The target is embryonal stem cell-specific gene 1 protein: MGGLPERKNIPPWVTVPDDLKEPEVFQVQTRLVEPIFGRHGSRISYFEQVSRVMLELRVLESSNLTEVLVYGSYLFKMRCKWILQSMIERYRLRQERGMLRLEEAMNSLELDPEMESD

The starting design is an 84-residue minibinder: NLENRRPDKRLIVRAARRLVDGYVANPTPTRAGMRAEYEELARELNSSERVVLEAFLEAILQSKSKEGAKETLEFMERRFLGNQ

Predicted structure:
């Protein structure tokens, strides 16, 4: 299991008490966490800084999902959620294309007439 | 000699497993390093087998994650070996 950093403190740009209430929450396939957030979550601080939010990631080990919680002002957290979901979709599609090309190669191997001879 | 034999799915899976083992064990796998591992393994494969293994290499590189690489191997194992 790849280790995600624990949140140690609240970033300075999350300043009002209401910013810590009612986070935007969504789930992502855990295999997509590394491409988005870096190995061991190394890019999480960057996303927090540029989006002016606080992020928490919680691996839901029984389901291959990771829960993403976005804290911040309404506009910042909604925009951050939208940006992250868009990135997730683009990486998901890239991975699917790689899998499709692999499957095509495997199919071509199995359709070789010499594979079907005695 | 190699080019005259039928493609062998077990050899492909064995090579794919070695690629994934190298990918997962390396803290910082690179495209060039993984390509070099592929080329060493490919010497024992015929051209039909190499086409599949190269597509496999590209798929795990595009996954950019250890879990993705492992899932890709499981997909190939189920398809080629029946994983029963």
């Amino acid at each position: 299991m790849g280790g995600l950093p624990e949140r140690k403190n609240i970033p300075p740009w999350v300043t009002v008490p209401d910013d810590l209430k009612e986070p935007e929450v969504f789930q992502v396939q855990t295999r997509l966490v590394e491409p988005i957030f870096g190995r061991h979550g190394s890019r999480i601080s960057y996303f927090e800084q540029v989006s002016r939010v606080m992020l928490e990631l919680r691996v839901l080990e029984s389901s291959n999902l990771t829960e993403v919680l976005v804290y911040g002002s309404y506009l910042f957290k909604m925009r951050c959620k939208w940006i992250l979901q868009s990135m997730i979709e683009r990486y998901r599609l890239r991975q699917e294309r790689g899998m499709l090309r692999l499957e095509e190669a495997m199919n071509s191997l199995e359709l070789d007439p010499e594979m079907e001879s005695d | 000699n190699l080019e005259n034999r039928r493609p062998d799915k077990r050899l492909i899976v064995r090579a794919a497993r070695r690629l994934v083992d190298g990918y997962v064990a390396n803290p910082t796998p690179t495209r060039a390093g993984m390509r070099a591992e592929y080329e060493e393994l490919a010497r024992e494969l015929n051209s039909s087998e190499r086409v599949v293994l190269e597509a496999f290499l590209e798929a795990i590189l595009q996954s950019k994650s250890k879990e993705g690489a492992k899932e890709t191997l499981e997909f190939m194992e189920r398809r080629f070996l029946g994983n029963q």

The site lies mainly along a helix near the target's C-terminus, where Met99, Leu102, Ala105, Met106 and Leu109 form a nonpolar strip. The binder covers it with Val52, Ala55, Phe56 and Ala59 from helix 3 and Thr72, Phe75, Met76 and Phe80 from helix 4. At one end of the strip the target turns acidic, with Glu110 leading into a tail that carries Asp112 and Glu114. At the other end, an earlier stretch of the target presents Arg31, Glu34, Pro35 and Arg39.

The structures and binding effects described here may be plausible, but all are computed and none is measured. Each candidate adds one mutation to the parent sequence, meaning the best design so far, and is compared with it. Only a mutation that improves the prediction is carried forward.

What does E71D do in the binder's helix 4? By the model, this candidate is about as likely to bind as the parent sequence. Glu71 forms a salt bridge with the target's Arg31, whereas aspartate, with the same charge on a shorter side chain, makes no lasting contact. That salt bridge appears to contribute little.

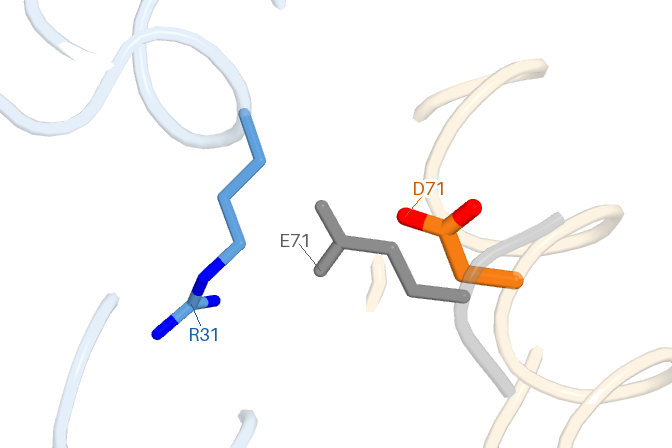
E71D is shown near target Arg31, with the old side chain in gray, the new one in orange and the target in blue. Each close-up shows one of several predicted models, with close polar atoms joined by dashes; the text goes by what most predictions agree on, which may be fewer bonds.

How does K66P, at the start of helix 4, fare? The predicted chance of binding hardly moves. Lys66 lies against the target's Arg39, bringing positive charges together, while proline only brushes target Glu34 and Arg39. Relief from repulsion may offset the loss of contact.

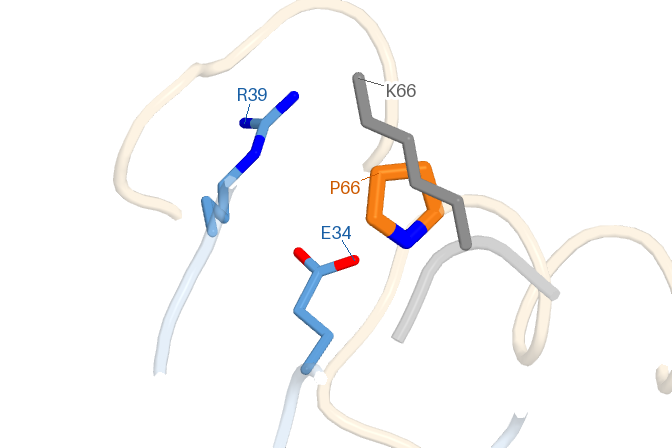
K66P is shown with target Glu34 and Arg39.

Does Q62T in helix 3 make a difference? The model finds binding about equally likely. Gln62 grazes the target's Arg94 and Gln95, and threonine does the same while also skimming Gly98. With such light contact either way, there is probably little to gain or lose.

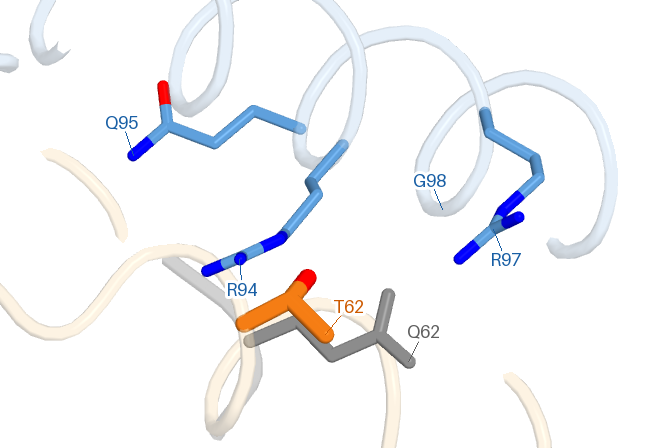
Q62T appears beside target Arg94, Gln95, Arg97 and Gly98.

What happens when F75W enlarges an aromatic ring in helix 4? Binding is predicted to be about as likely as before. Tryptophan rests against the same target residues as Phe75, namely Met99, Leu102, Glu103 and Met106. This part of the strip seems to have room for the larger ring, but offers it no new partner.

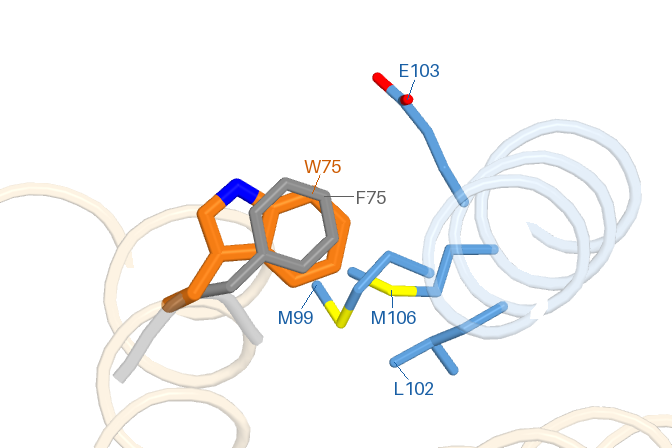
F75W is drawn with target Met99, Leu102, Glu103 and Met106.

What about R6P, in the binder's N-terminal loop? The computed likelihood of binding stays level. Arg6 has only glancing contact with Glu114, Ser117 and Asp118 in the target's tail, and proline has none that persists. Although arginine suits an acidic neighbourhood, so loose an association is apparently worth little.

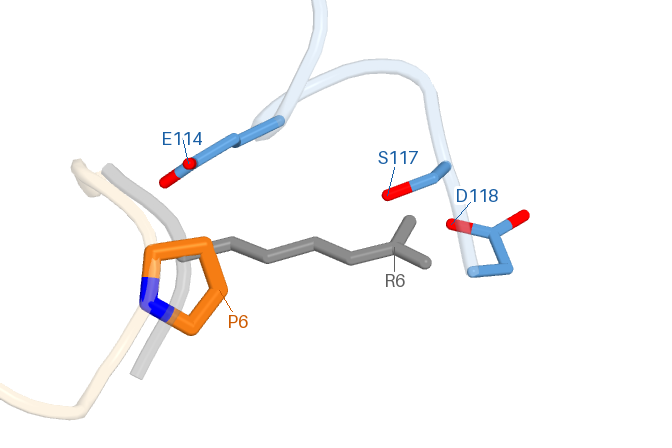
R6P is shown near target Glu114, Ser117 and Asp118.

How does the design respond to S48F in helix 3? By the model, it is neither more nor less likely to bind. Ser48 just reaches the target's Leu109 and Asp112, and phenylalanine only skims Leu109 and Met115. A large nonpolar ring generally helps when it can be buried, and this one seems to find no pocket.

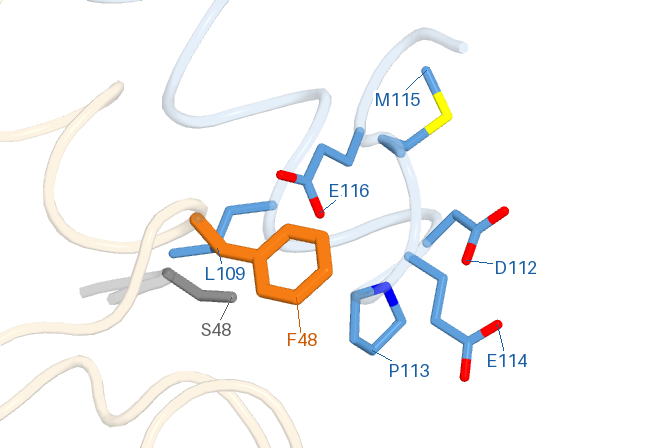
S48F appears with target Leu109, Asp112, Pro113, Glu114, Met115 and Glu116.

What follows from K64T, in the loop between helices 3 and 4? The prediction for binding is essentially unchanged. Lys64 leans on the target's Pro35 and Tyr91, but its charge sits close to that of Arg94. Threonine keeps the Pro35 contact and gives up both the Tyr91 contact and the repulsion, changes that may cancel.

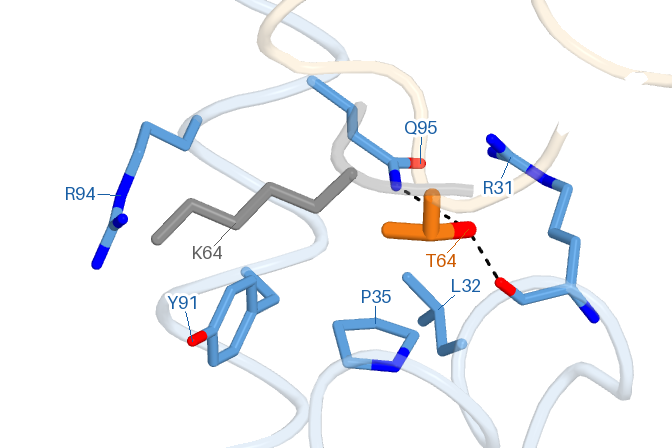
K64T is drawn among target Arg31, Leu32, Pro35, Tyr91, Arg94 and Gln95.

And S65K, one position along that loop? The model makes this candidate less likely to bind, so the parent sequence stands. Ser65 hydrogen-bonds to the backbone of the target's Arg31 and nestles against Glu34. Lysine trades this for a salt bridge with Glu34, and its neighbours change too. Binder Lys64 leaves target Pro35, and binder Glu71 loses its bridge to target Arg31.

A new backbone hydrogen bond from binder Ser63 to target Tyr91 does not compensate, nor does the parting of binder Lys66 from the like charge of target Arg39. The small serine probably seats the loop in a way that a long side chain cannot.

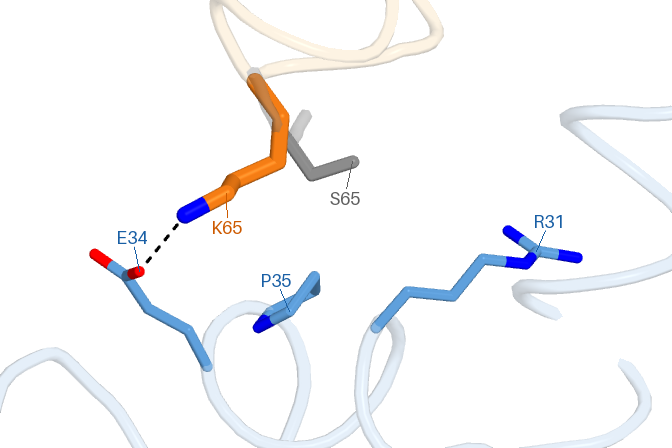
S65K is shown beside target Arg31, Glu34 and Pro35.

Does N26S, in the loop after helix 1, alter the picture? The modelled odds of binding are much the same. Asn26 makes faint contact with the target's Arg39, while Ser26 forms a backbone hydrogen bond to it. The added bond brings no clear benefit, perhaps because water can satisfy these groups equally well.

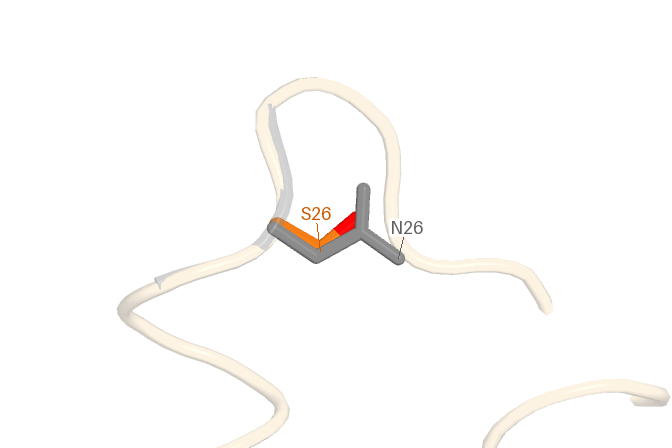
N26S is shown with the old binder laid onto the new pose and no target residue close enough to draw.

What does K9R do in helix 1? It leaves the design about as likely to bind, by the model. Lys9 both lies against the target's Glu110 and forms a salt bridge with it. Arginine keeps the bridge without the close fit, and binder Pro7 loses contact with target Met115. Neither loss seems to matter much with the charge pair intact.

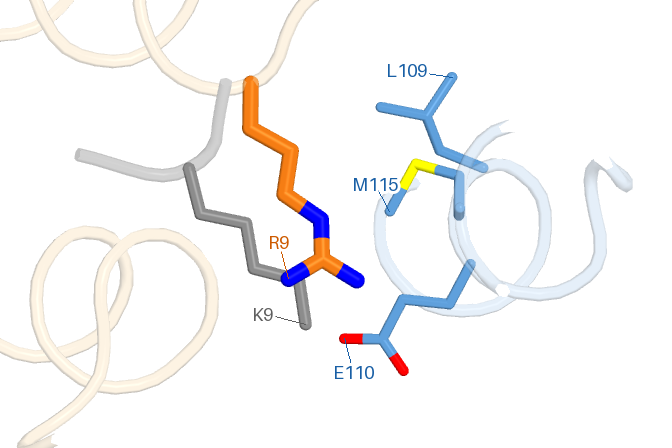
K9R appears with target Leu109, Glu110 and Met115.

How does the loop mutation P29Q compare? Its predicted chance of binding roughly matches that of the parent sequence. Pro29 brushes the target's Arg39, and glutamine finds no stable partner. Binder Lys66 also ceases to sit near that arginine's charge, but any relief is too small to show or is offset elsewhere.

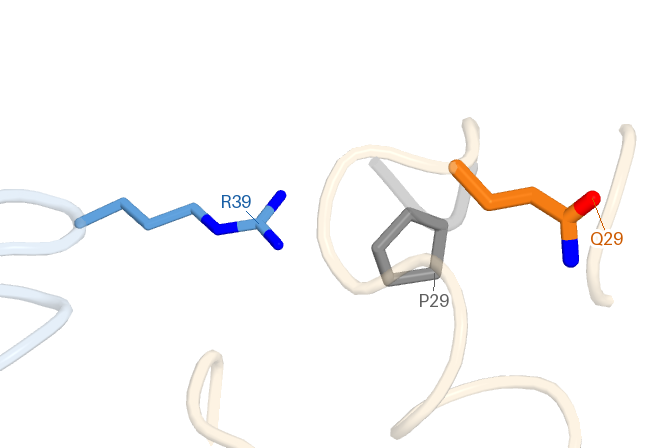
P29Q is drawn with target Arg39.

What if T28D puts a negative charge in the same loop? The model sees no real change in the likelihood of binding. Threonine and aspartate both have only marginal contact with the target's Arg39. Aspartate could in principle pair with arginine, but no salt bridge forms here.

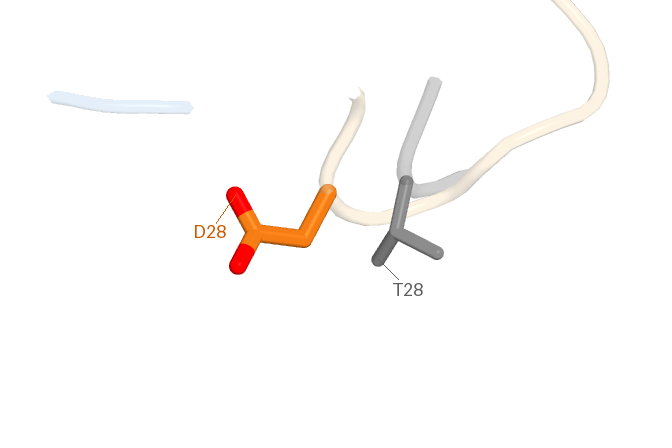
T28D is shown with no target residue near enough to be drawn.

What comes of M76W in helix 4? Binding becomes less likely, by the model, and the mutation is dropped. Met76 rests on the target's Met106. Tryptophan reaches Leu102 and Glu103 as well, but the binder's neighbouring Phe75 loses its hold on target Met99, Leu102 and Glu103. The rigid, bulky ring probably crowds an interface that flexible methionine fits, gaining its contacts at the expense of the surrounding packing.

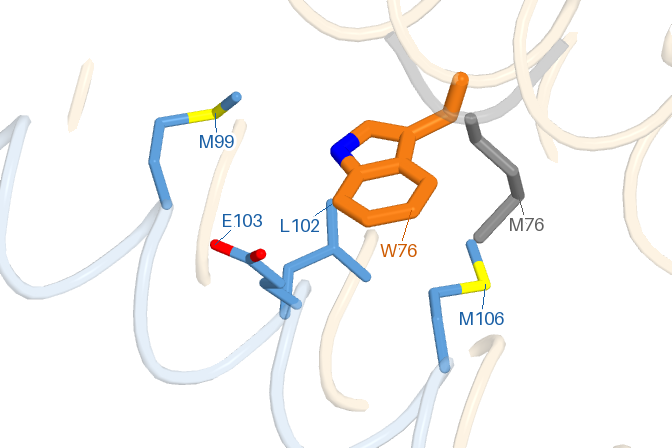
M76W appears with target Met99, Leu102, Glu103 and Met106.

How does S48K, a different mutation at position 48, turn out? This candidate is more likely to bind, by the model, and becomes the parent sequence. Where serine only grazes the target's Leu109 and Asp112, lysine lies along Asp112 and forms salt bridges with Asp112 and Glu114. Binder Phe75 loses contact with target Leu102, evidently an affordable cost. Since phenylalanine at position 48 makes no difference, the gain probably comes from a positive charge that reaches the acidic tail, and not from size alone.

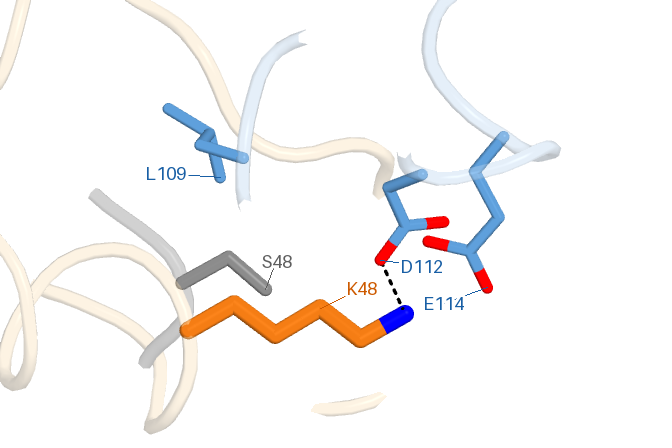
S48K is shown with target Leu109, Asp112 and Glu114.

With Lys48 now in the binder, what does F75L do? The computed chance of binding holds steady. Phe75 touches the target's Met99, Glu103 and Met106, while the smaller leucine retains only Met99. Taken with the tryptophan result, this suggests that position 75 accepts nonpolar side chains of several sizes.

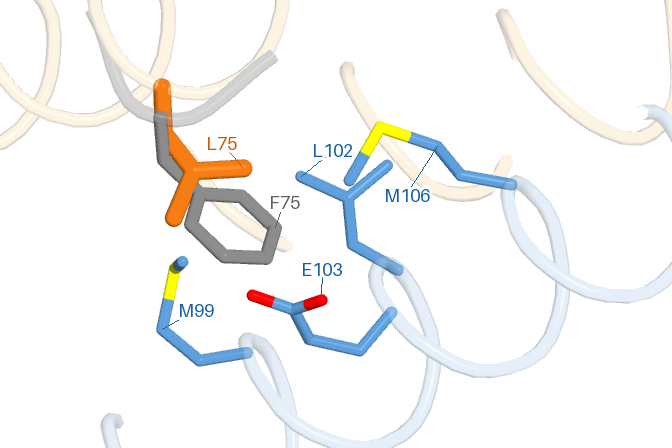
F75L is drawn beside target Met99, Leu102, Glu103 and Met106.

What is the effect of K66R, which exchanges one positive side chain for another? The model rates the candidate more likely to bind, and K66R joins S48K in the parent sequence. Lys66 has a backbone hydrogen bond to the target's Glu34 and sits near the like charge of Arg39. Arginine keeps both features, adds a salt bridge with Glu34 and settles against Arg39. Nearby, binder Ala59 gains contact with target Gly98, and binder Ser63 fits against target Gln95.

Arginine's broad, flat guanidinium group may let it engage the acid while lying beside another arginine. Proline, which removes the repulsion but makes little contact, brings no such gain, so the added interactions are the likelier explanation.

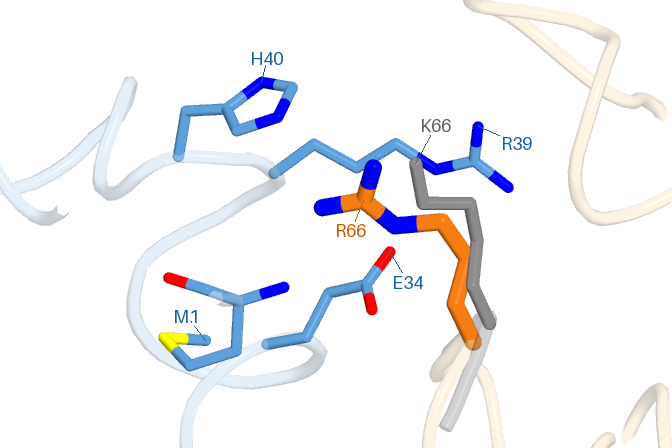
K66R is shown among target Met1, Glu34, Arg39 and His40.

What of the reverse exchange, R79K, further along helix 4? Predicted binding is no more or less likely. Like Arg79, lysine lies against the target's Met106, hydrogen-bonds to Asn107 and forms a salt bridge with Glu110. Either long, positive side chain seems able to span this border between nonpolar and acidic surface.

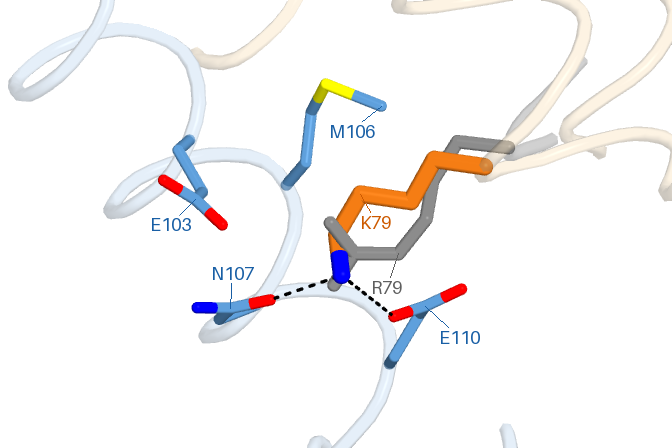
R79K appears with target Glu103, Met106, Asn107 and Glu110.

Does R5Y, near the binder's N-terminus, matter? By the model, the likelihood of binding is about the same. Neither arginine nor tyrosine stays in contact with the target, which probably explains why so large a change in chemistry has so little effect.

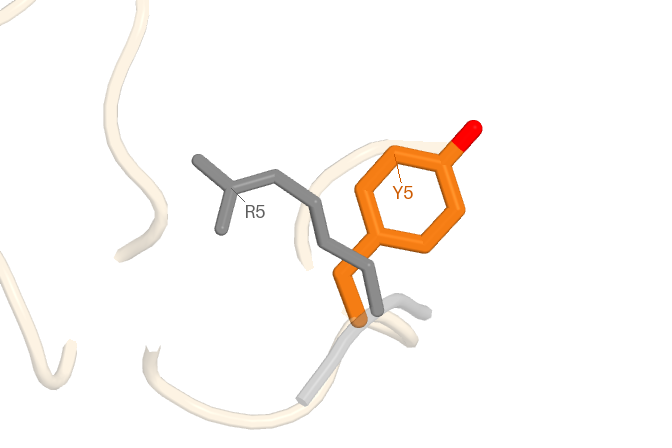
R5Y is shown without target residues, as none lies close enough.

How does E67I, early in helix 4, fare? The design is predicted to be more likely to bind, and the mutation enters the parent sequence. Glu67 and Ile67 both rest against the target's Arg31, so the contacts alone do not explain the gain. Isoleucine may better suit the nonpolar stem of that arginine, or be easier to shield from water than glutamate.

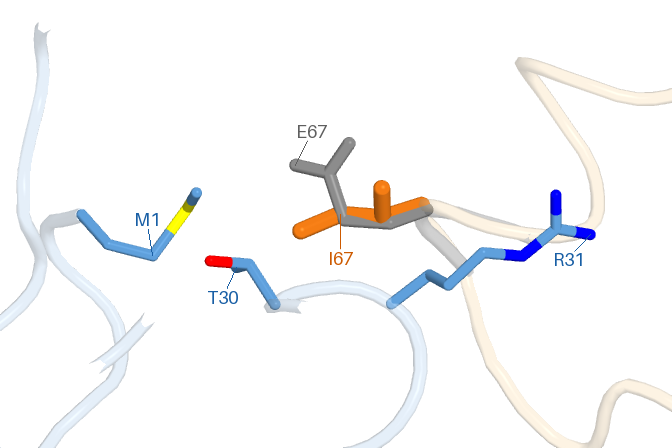
E67I is drawn with target Met1, Thr30 and Arg31.

The best design overall carries S48K, K66R and E67I: NLENRRPDKRLIVRAARRLVDGYVANPTPTRAGMRAEYEELARELNSKERVVLEAFLEAILQSKSRIGAKETLEFMERRFLGNQ

By the model, it is far more likely to bind than the starting design, and its interface is predicted with confidence.

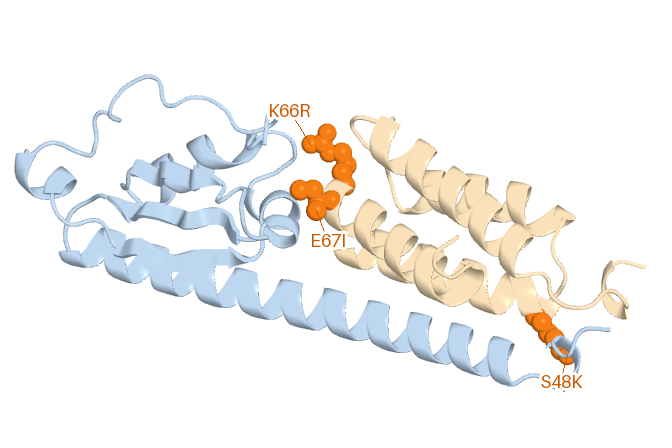
The whole final complex is shown with the target in pale blue, the binder in pale orange and the side chains changed by S48K, K66R and E67I as orange spheres.

Against this target, the predictions favor a nonpolar centre with well-matched polar contacts at both ends. Binder Val52, Ala55, Phe56, Ala59, Thr72, Phe75, Met76 and Phe80 cover the target's strip from Met99 to Leu109, although only positions 75 and 76 are tested here. Position 75 accepts leucine, phenylalanine or tryptophan, while position 76 does better with methionine than with tryptophan.

At the target's acidic end, the predictions favor long, positive side chains. Binder Lys48 reaches target Asp112 and Glu114, and either lysine or arginine at binder positions 9 and 79 pairs with target Glu110. At the other end, they favor a small hydrogen-bonding serine at binder position 65, arginine at 66 to engage target Glu34, and isoleucine over glutamate at 67, beside target Arg31.

Mutations that leave a side chain with only glancing contact offer little. The changes to avoid, by the model, are bulk at binder position 76 and a long side chain such as lysine at 65, both of which gain contacts of their own while unsettling those of their neighbours.